The target was a GntR family transcriptional regulator from Bacillaceae.

Target sequence: MWIHLNNEDDRPLYVQIKDQIIRDIVNGAITPGEELPSIRRLAVEAKTSVITIKRAYQDLENEGYIITKRGKGSFVKKTVNNQEYERNKALFFRDTESLIQKGRRLKLSDTDMKQIIIEMLEKRGDSNGKHS

Starting minibinder sequence: SEKEREVRRLFRLYDEANAVFDRIEDGIIALGRELGDQALAERLLNALEEVADGVLAAIFEAIRRVEQ

Predicted complex (target, then binder):
């Protein structure tokens, strides 16, 4: 895991660390159930204090991104907080709205747009190469 | 080697500094609970984090200089 801290950024370091980890969870670079580095290991890698990493991990846990298992470490939750899911869904809805309006300007029927979207979703599933 | 030995000393200092800052953090939390003043504790914790990050950055700069 690479943490990139920017001293010219006016956000506190623990916020920068938290936000980078959240981005990696949301975009799939860190997967559900994956173990995060120990607090000391990440503090050395990020060249910062242990209390800064502790605060970032505490915030991640309080916000529902990770869970700490006593004596075992900190792990990405297998389900994302409902509030974050609804935000992502709203973003997707907005992008889809824009795409549909573009399709109408191109004179595509609603039926044509629906079929194209279904085909794209099914094509991506088929490209995984699993038939069992 | 002398470089390896000095770098180990600097990482021991890093660990010792983190331990000191952990004890101060615990004291601030206990004080906030004792006084019933979480806003004060938060201000003190923010100040501690700034100081700790500056001290640890200086230790890492010293390590970089030794390794050159």
């Amino acid at each position: 895991m690479w943490i990139h801290l920017n001293n010219e950024d006016d956000r506190p370091l623990y916020v920068q660390i938290k936000d980078q980890i959240i981005r990696d969870i949301v975009n799939g670079a860190i997967t559900p159930g994956e173990e995060l580095p120990s607090i000391r290991r990440l503090a050395v890698e990020a060249k910062t204090s242990v209390i800064t990493i502790k605060r970032a991990y505490q915030d991640l846990e309080n916000e529902g991104y990770i869970i700490t298992k006593r004596g075992k470490g900190s792990f990405v939750k297998k389900t994302v907080n409902n509030q974050e899911y609804e935000r992502n869904k709203a973003l997707f809805f907005r992008d889809t709205e824009s795409l549909i309006q573009k399709g109408r300007r191109l004179k595509l029927s609603d039926t044509d747009m629906k079929q194209i979207i279904i085909e794209m979703l099914e094509k991506r599933g088929d490209s995984n190469g699993k038939h069992s | 080697s002398e470089k390896e030995r000095e770098v180990r000393r600097l990482f021991r200092l890093y660990d010792e500094a983190n331990a000191v800052f952990d004890r101060i953090e615990d004291g601030i939390i206990a004080l906030g609970r004792e006084l019933g003043d979480q806003a004060l504790a938060e201000r003190l914790l923010n100040a501690l984090e700034e100081v700790a990050d500056g001290v640890l950055a200086a230790i890492f700069e010293a390590i970089r200089r030794v390794e050159q």

All structures and binding effects described here were computed, not measured.

## Variant 1: p.Ala52Gln

Introducing p.Ala52Gln into the binder was predicted to weaken binding greatly. In the starting design, the first reference, Ala52 on helix 2 rested against target Ile51. With glutamine, the binder could not be placed reliably, perhaps because this spot had room for only a small side chain.

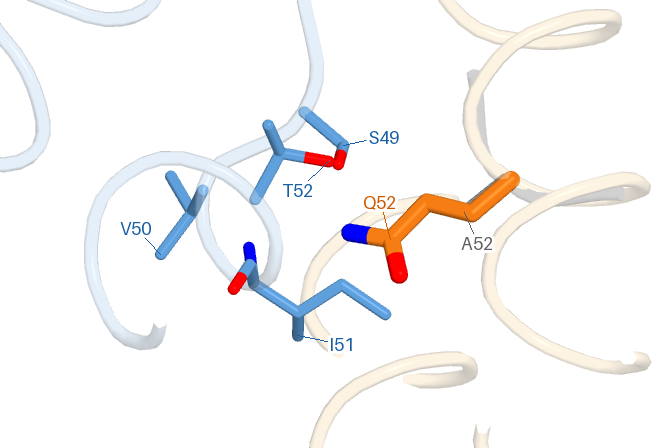
Binder p.Ala52Gln overlaid on the reference pose, with the old side chain gray, the new one orange, and target Ser49, Val50, Ile51 and Thr52 blue. Dashes in these pictures mark polar contacts in a single prediction; the text counts only contacts that most of the models share.

## Variant 2: p.Asn46Gln

The prediction placed p.Asn46Gln far below the reference. Binder Asn46, on helix 2, had formed a hydrogen bond with target Arg55. Glutamine carries the same amide one carbon farther out, but the variant yielded no dependable complex to show why that mattered so much.

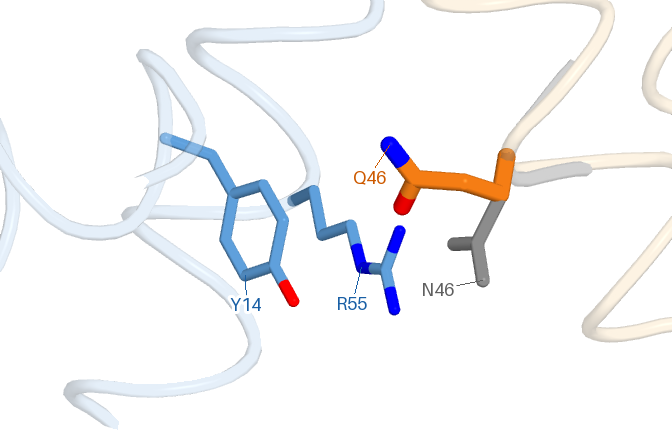
Binder p.Asn46Gln overlaid on the reference pose beside target Tyr14 and Arg55.

## Variant 3: p.Tyr14Met

With p.Tyr14Met, modelled binding was much looser than in the reference. The binder's Tyr14, on helix 1, had leaned on target Val44 and hydrogen-bonded to the backbone of target Thr48. Methionine is hydrophobic but lacks both ring and hydroxyl, which may explain why no convincing binding mode emerged.

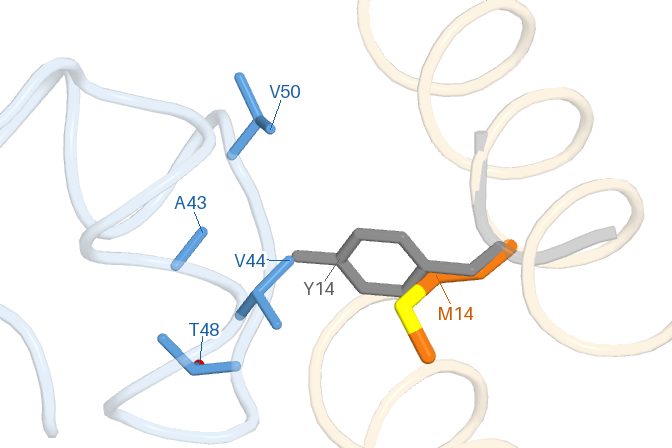
Binder p.Tyr14Met superimposed on the reference pose near target Val44 and Thr48.

## Variant 4: p.Asp22Leu

The p.Asp22Leu variant came out ahead of the reference in the computed comparison. On binder helix 1, Asp22 had formed a salt bridge with target Lys54, whereas leucine settled against target Val50 and Ile51. Covering these nonpolar side chains was probably worth more than the ion pair. The variant became the reference.

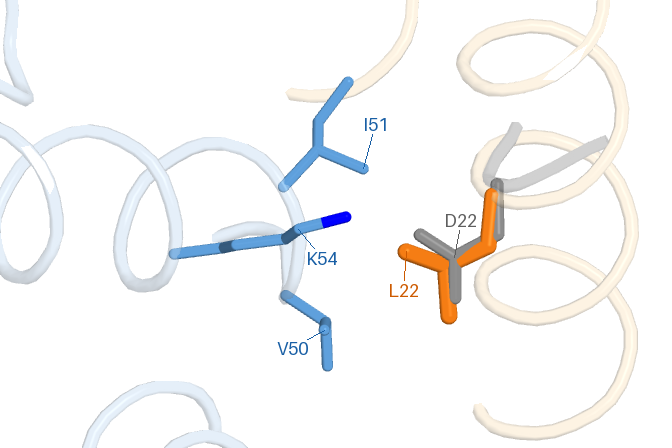
Binder p.Asp22Leu with target Val50, Ile51 and Lys54.

## Variant 5: p.Asp53Asn

The helix 2 mutation p.Asp53Asn was expected to raise affinity. Like aspartate, asparagine touched target Leu13 and hydrogen-bonded to target Thr48, Ser49 and Thr52, and it added a bond to the Ser49 backbone. Binder Glu49 also engaged target Thr52, while binder Leu56 lost contact with Thr48. A neutral amide plausibly cost less to bury among these hydroxyls than a charge did. Asn53 joined Leu22 in the reference.

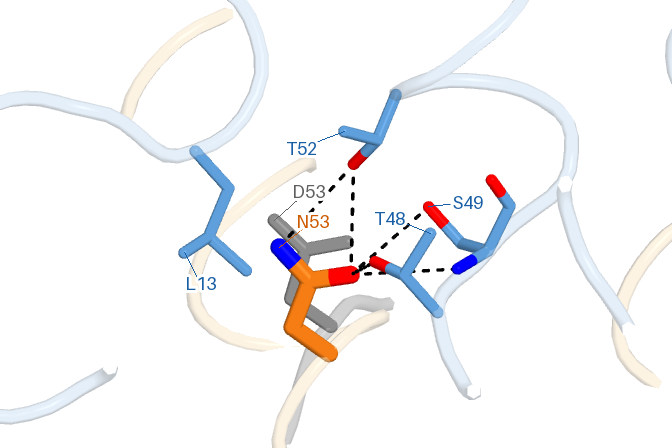
Binder p.Asp53Asn among target Leu13, Thr48, Ser49 and Thr52.

## Variant 6: p.Phe60Val

When p.Phe60Val was introduced, predicted binding weakened sharply. Both side chains reached target Lys47 from helix 2, but valine offers much less surface than an aromatic ring. Binder Arg64 also came close to the like-charged Lys47, and binder Glu25 no longer lay against target Lys54. Together, these changes may have outweighed a gained contact between binder Glu49 and target Ile51.

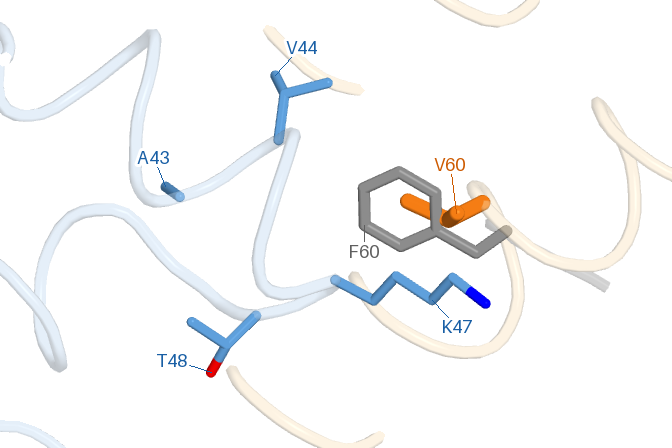
Binder p.Phe60Val near target Val44, Lys47 and Thr48.

## Variant 7: p.Glu49Ser

Computation put p.Glu49Ser about level with the reference. On binder helix 2, Glu49 had contacted target Tyr14, hydrogen-bonded to target Thr52 and formed a salt bridge with target Arg55. Serine offered only a hydrogen bond to Arg55, and binder Asn53 lost its backbone bond to target Ser49. A new salt bridge from binder Glu42 to Arg55 may have compensated. The mutation was not kept.

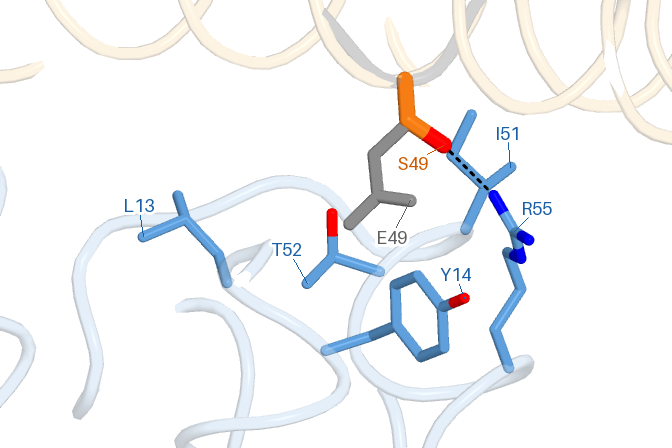
Binder p.Glu49Ser with target Tyr14, Thr52 and Arg55.

## Variant 8: p.Glu49Tyr

With p.Glu49Tyr, modelled binding was tighter than in the reference. Tyrosine gave up glutamate's salt bridge and its bond to target Thr52, but lay against target Tyr14, Ile51 and Arg55 and hydrogen-bonded to the arginine. A broad ring with a polar tip seemed to suit this mixed surface.

Its neighbours adjusted too. Binder Glu42 paired with Arg55, binder Asn46 switched its hydrogen bond from Arg55 to target Tyr14, and binder Leu56 regained target Thr48, although binder Asn53 lost its backbone bond. Tyr49 was carried forward with Leu22 and Asn53.

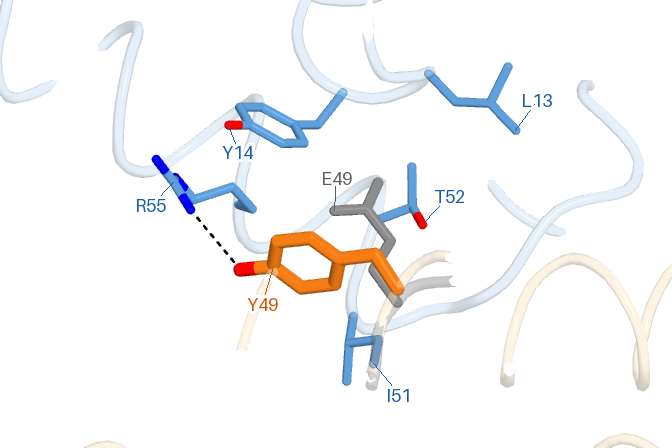
Binder p.Glu49Tyr with target Tyr14, Ile51, Thr52 and Arg55.

## Variant 9: p.Asp26Phe

The p.Asp26Phe variant came out roughly even with the reference in predicted binding. Asp26, on binder helix 1, had only grazed target Lys54, and phenylalanine found no lasting partner. Binder Asn53 lost its bond to target Ser49, and binder Leu56 its contact with target Thr48, at no evident cost. The ring probably sat too far out to help, and Asp26 stayed.

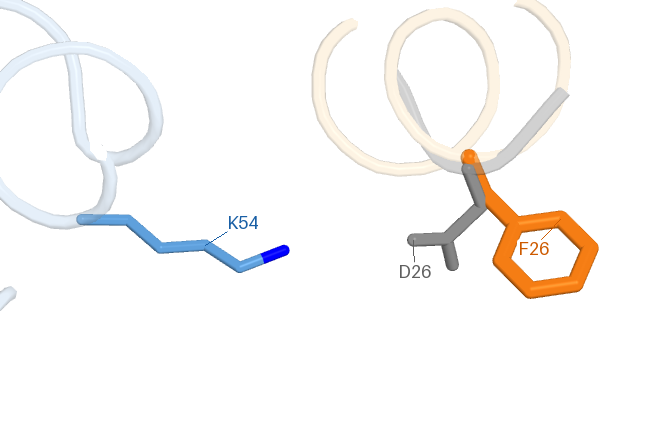
Binder p.Asp26Phe and target Lys54.

## Variant 10: p.Asn53Tyr

The mutation p.Asn53Tyr was expected to lower affinity severely. Binder Asn53 had nestled against target Leu13 while bonding to target Thr48, Ser49 and Thr52. Tyrosine left the binder's placement uncertain, suggesting that a bulky ring could not fit this compact polar site.

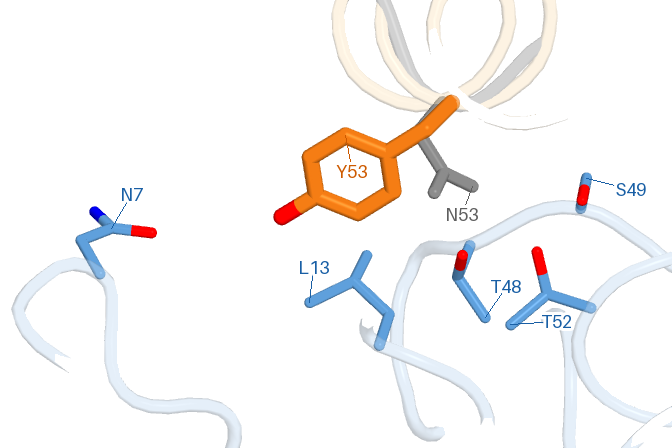
Binder p.Asn53Tyr overlaid on the reference pose among target Leu13, Thr48, Ser49 and Thr52.

## Variant 11: p.Phe60Tyr

Introducing p.Phe60Tyr was predicted to weaken binding. In this reference, binder Phe60 rested on target Val44 and Lys47. Tyrosine kept the Lys47 contact but exchanged nonpolar contact with Val44 for a hydrogen bond to its backbone. That bond may not have repaid the cost of taking the hydroxyl out of water.

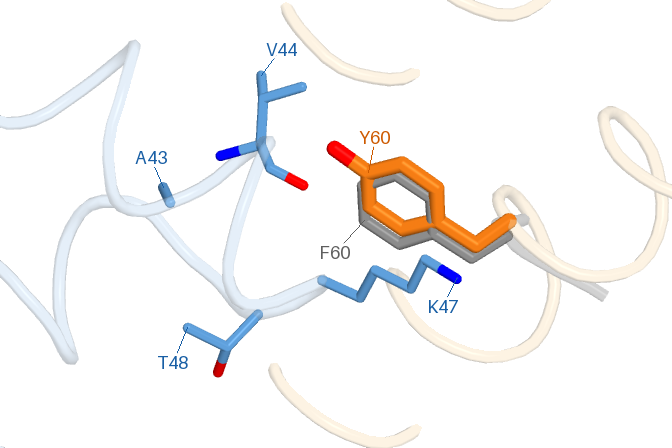
Binder p.Phe60Tyr beside target Val44 and Lys47.

## Variant 12: p.Asn18Gln

The prediction ranked p.Asn18Gln far below the reference. Asn18, on binder helix 1, had touched target Val50 and hydrogen-bonded to its backbone. Glutamine did both and also reached target Ser49, so its own contacts did not explain the drop. Its extra length may have shifted the binder, since binder Asn46 and Leu56 lost their respective contacts with target Tyr14 and Thr48.

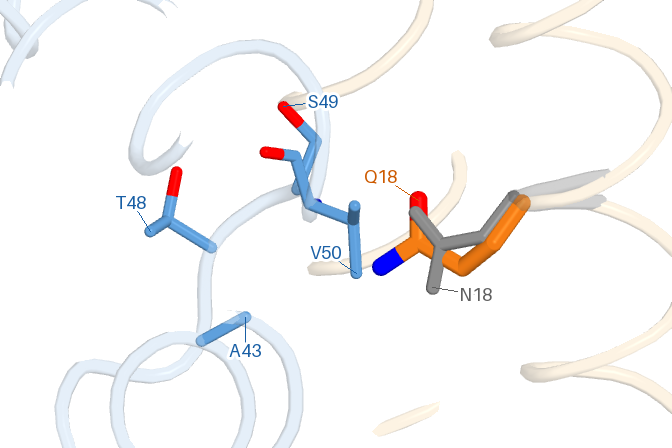
Binder p.Asn18Gln near target Thr48, Ser49 and Val50.

## Variant 13: p.Leu56Arg

With p.Leu56Arg, the binder was modelled as far looser than the reference. Leu56, on binder helix 2, had covered target Thr48 and Ser49. Arginine gave no trustworthy arrangement of the two proteins, probably because a long, charged side chain was hard to bury there.

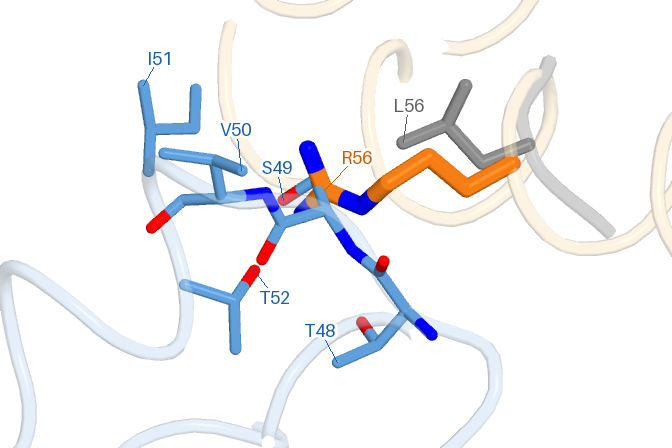
Binder p.Leu56Arg superimposed on the reference pose by target Thr48 and Ser49.

## Variant 14: p.Asn53Met

The p.Asn53Met variant fell far behind the reference in the computed comparison, with no well-defined complex. Methionine is flexible, but it cannot reproduce the amide's hydrogen bonds to target Thr48, Ser49 and Thr52. Taken with the aspartate and tyrosine results, this suggested that binder position 53 needed a short, polar and preferably neutral side chain.

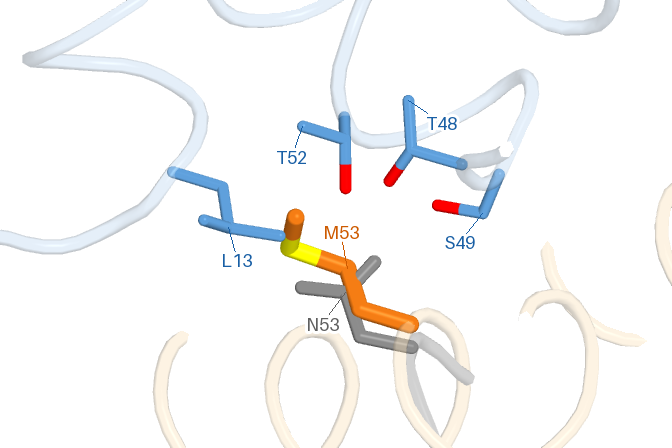
Binder p.Asn53Met overlaid on the reference pose with target Leu13, Thr48, Ser49 and Thr52.

## Variant 15: p.Tyr49Asp

The mutation p.Tyr49Asp was expected to lower affinity. Aspartate hydrogen-bonded to target Thr52 but surrendered the ring's contacts with target Tyr14, Ile51 and Arg55, and despite its charge it formed no salt bridge. Binder Asn46 returned from target Tyr14 to Arg55, and binder Leu56 parted from target Thr48. The new bond apparently could not replace the lost packing.

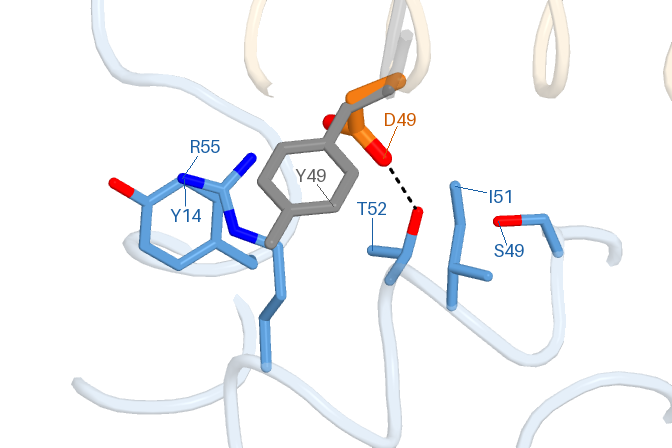
Binder p.Tyr49Asp with target Tyr14, Ile51, Thr52 and Arg55.

## Variant 16: p.Tyr49Ala

When p.Tyr49Ala was introduced, predicted binding weakened. Where tyrosine had spanned target Tyr14, Ile51 and Arg55, alanine merely brushed Ile51, and binder Asn46 again moved its bond to Arg55. Because alanine added no charge, the result pointed to the value of the tyrosine side chain itself.

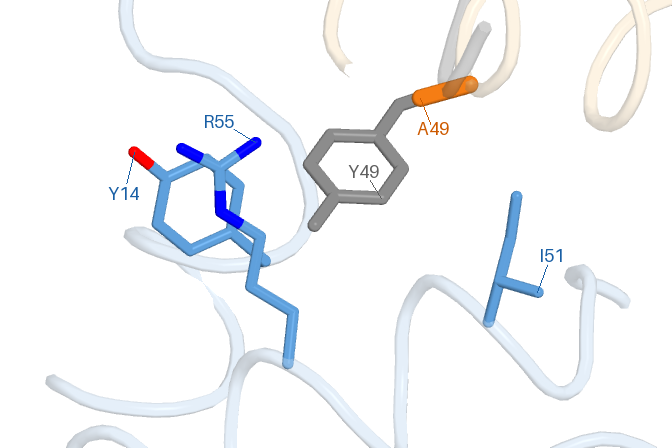
Binder p.Tyr49Ala with target Tyr14, Ile51 and Arg55.

## The resulting design

The best design overall was variant 8, which carried p.Asp22Leu, p.Glu49Tyr and p.Asp53Asn. Its interface was modelled with confidence, and it was predicted to bind far better than the start.

Final sequence: SEKEREVRRLFRLYDEANAVFLRIEDGIIALGRELGDQALAERLLNALYEVANGVLAAIFEAIRRVEQ

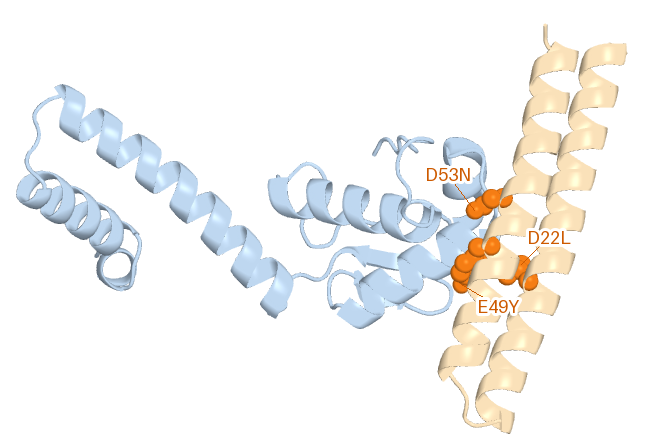
The whole final complex, with the target pale blue, the binder pale orange and the side chains that differ from the start as orange spheres.

The predictions favored a binder that combined short hydrogen-bonding groups with close nonpolar packing around target residues Thr48 to Thr52. Binder positions 18 and 53 did best with asparagine, Tyr14 supplied both a ring and a backbone bond, and small Ala52 and aliphatic Leu56 fitted alongside. Around that center, the preferred binder residues were Leu22 against target Val50 and Ile51, Tyr49 across target Tyr14, Ile51 and Arg55, and Phe60 on target Val44 and Lys47. Binder Asp15, Glu25 and Glu42 formed salt bridges with target Arg40, Lys54 and Arg55, respectively, though no variant tested them directly.

The predictions disfavored lengthening binder Asn18 or Asn46, adding bulk at 52 or 53, placing arginine at 56, adding a hydroxyl at 60, and removing the ring at 14, 49 or 60. Added hydrophobic surface was favored at 22 and 49, where it met a matching surface on the target, but brought no predicted gain at the outlying position 26.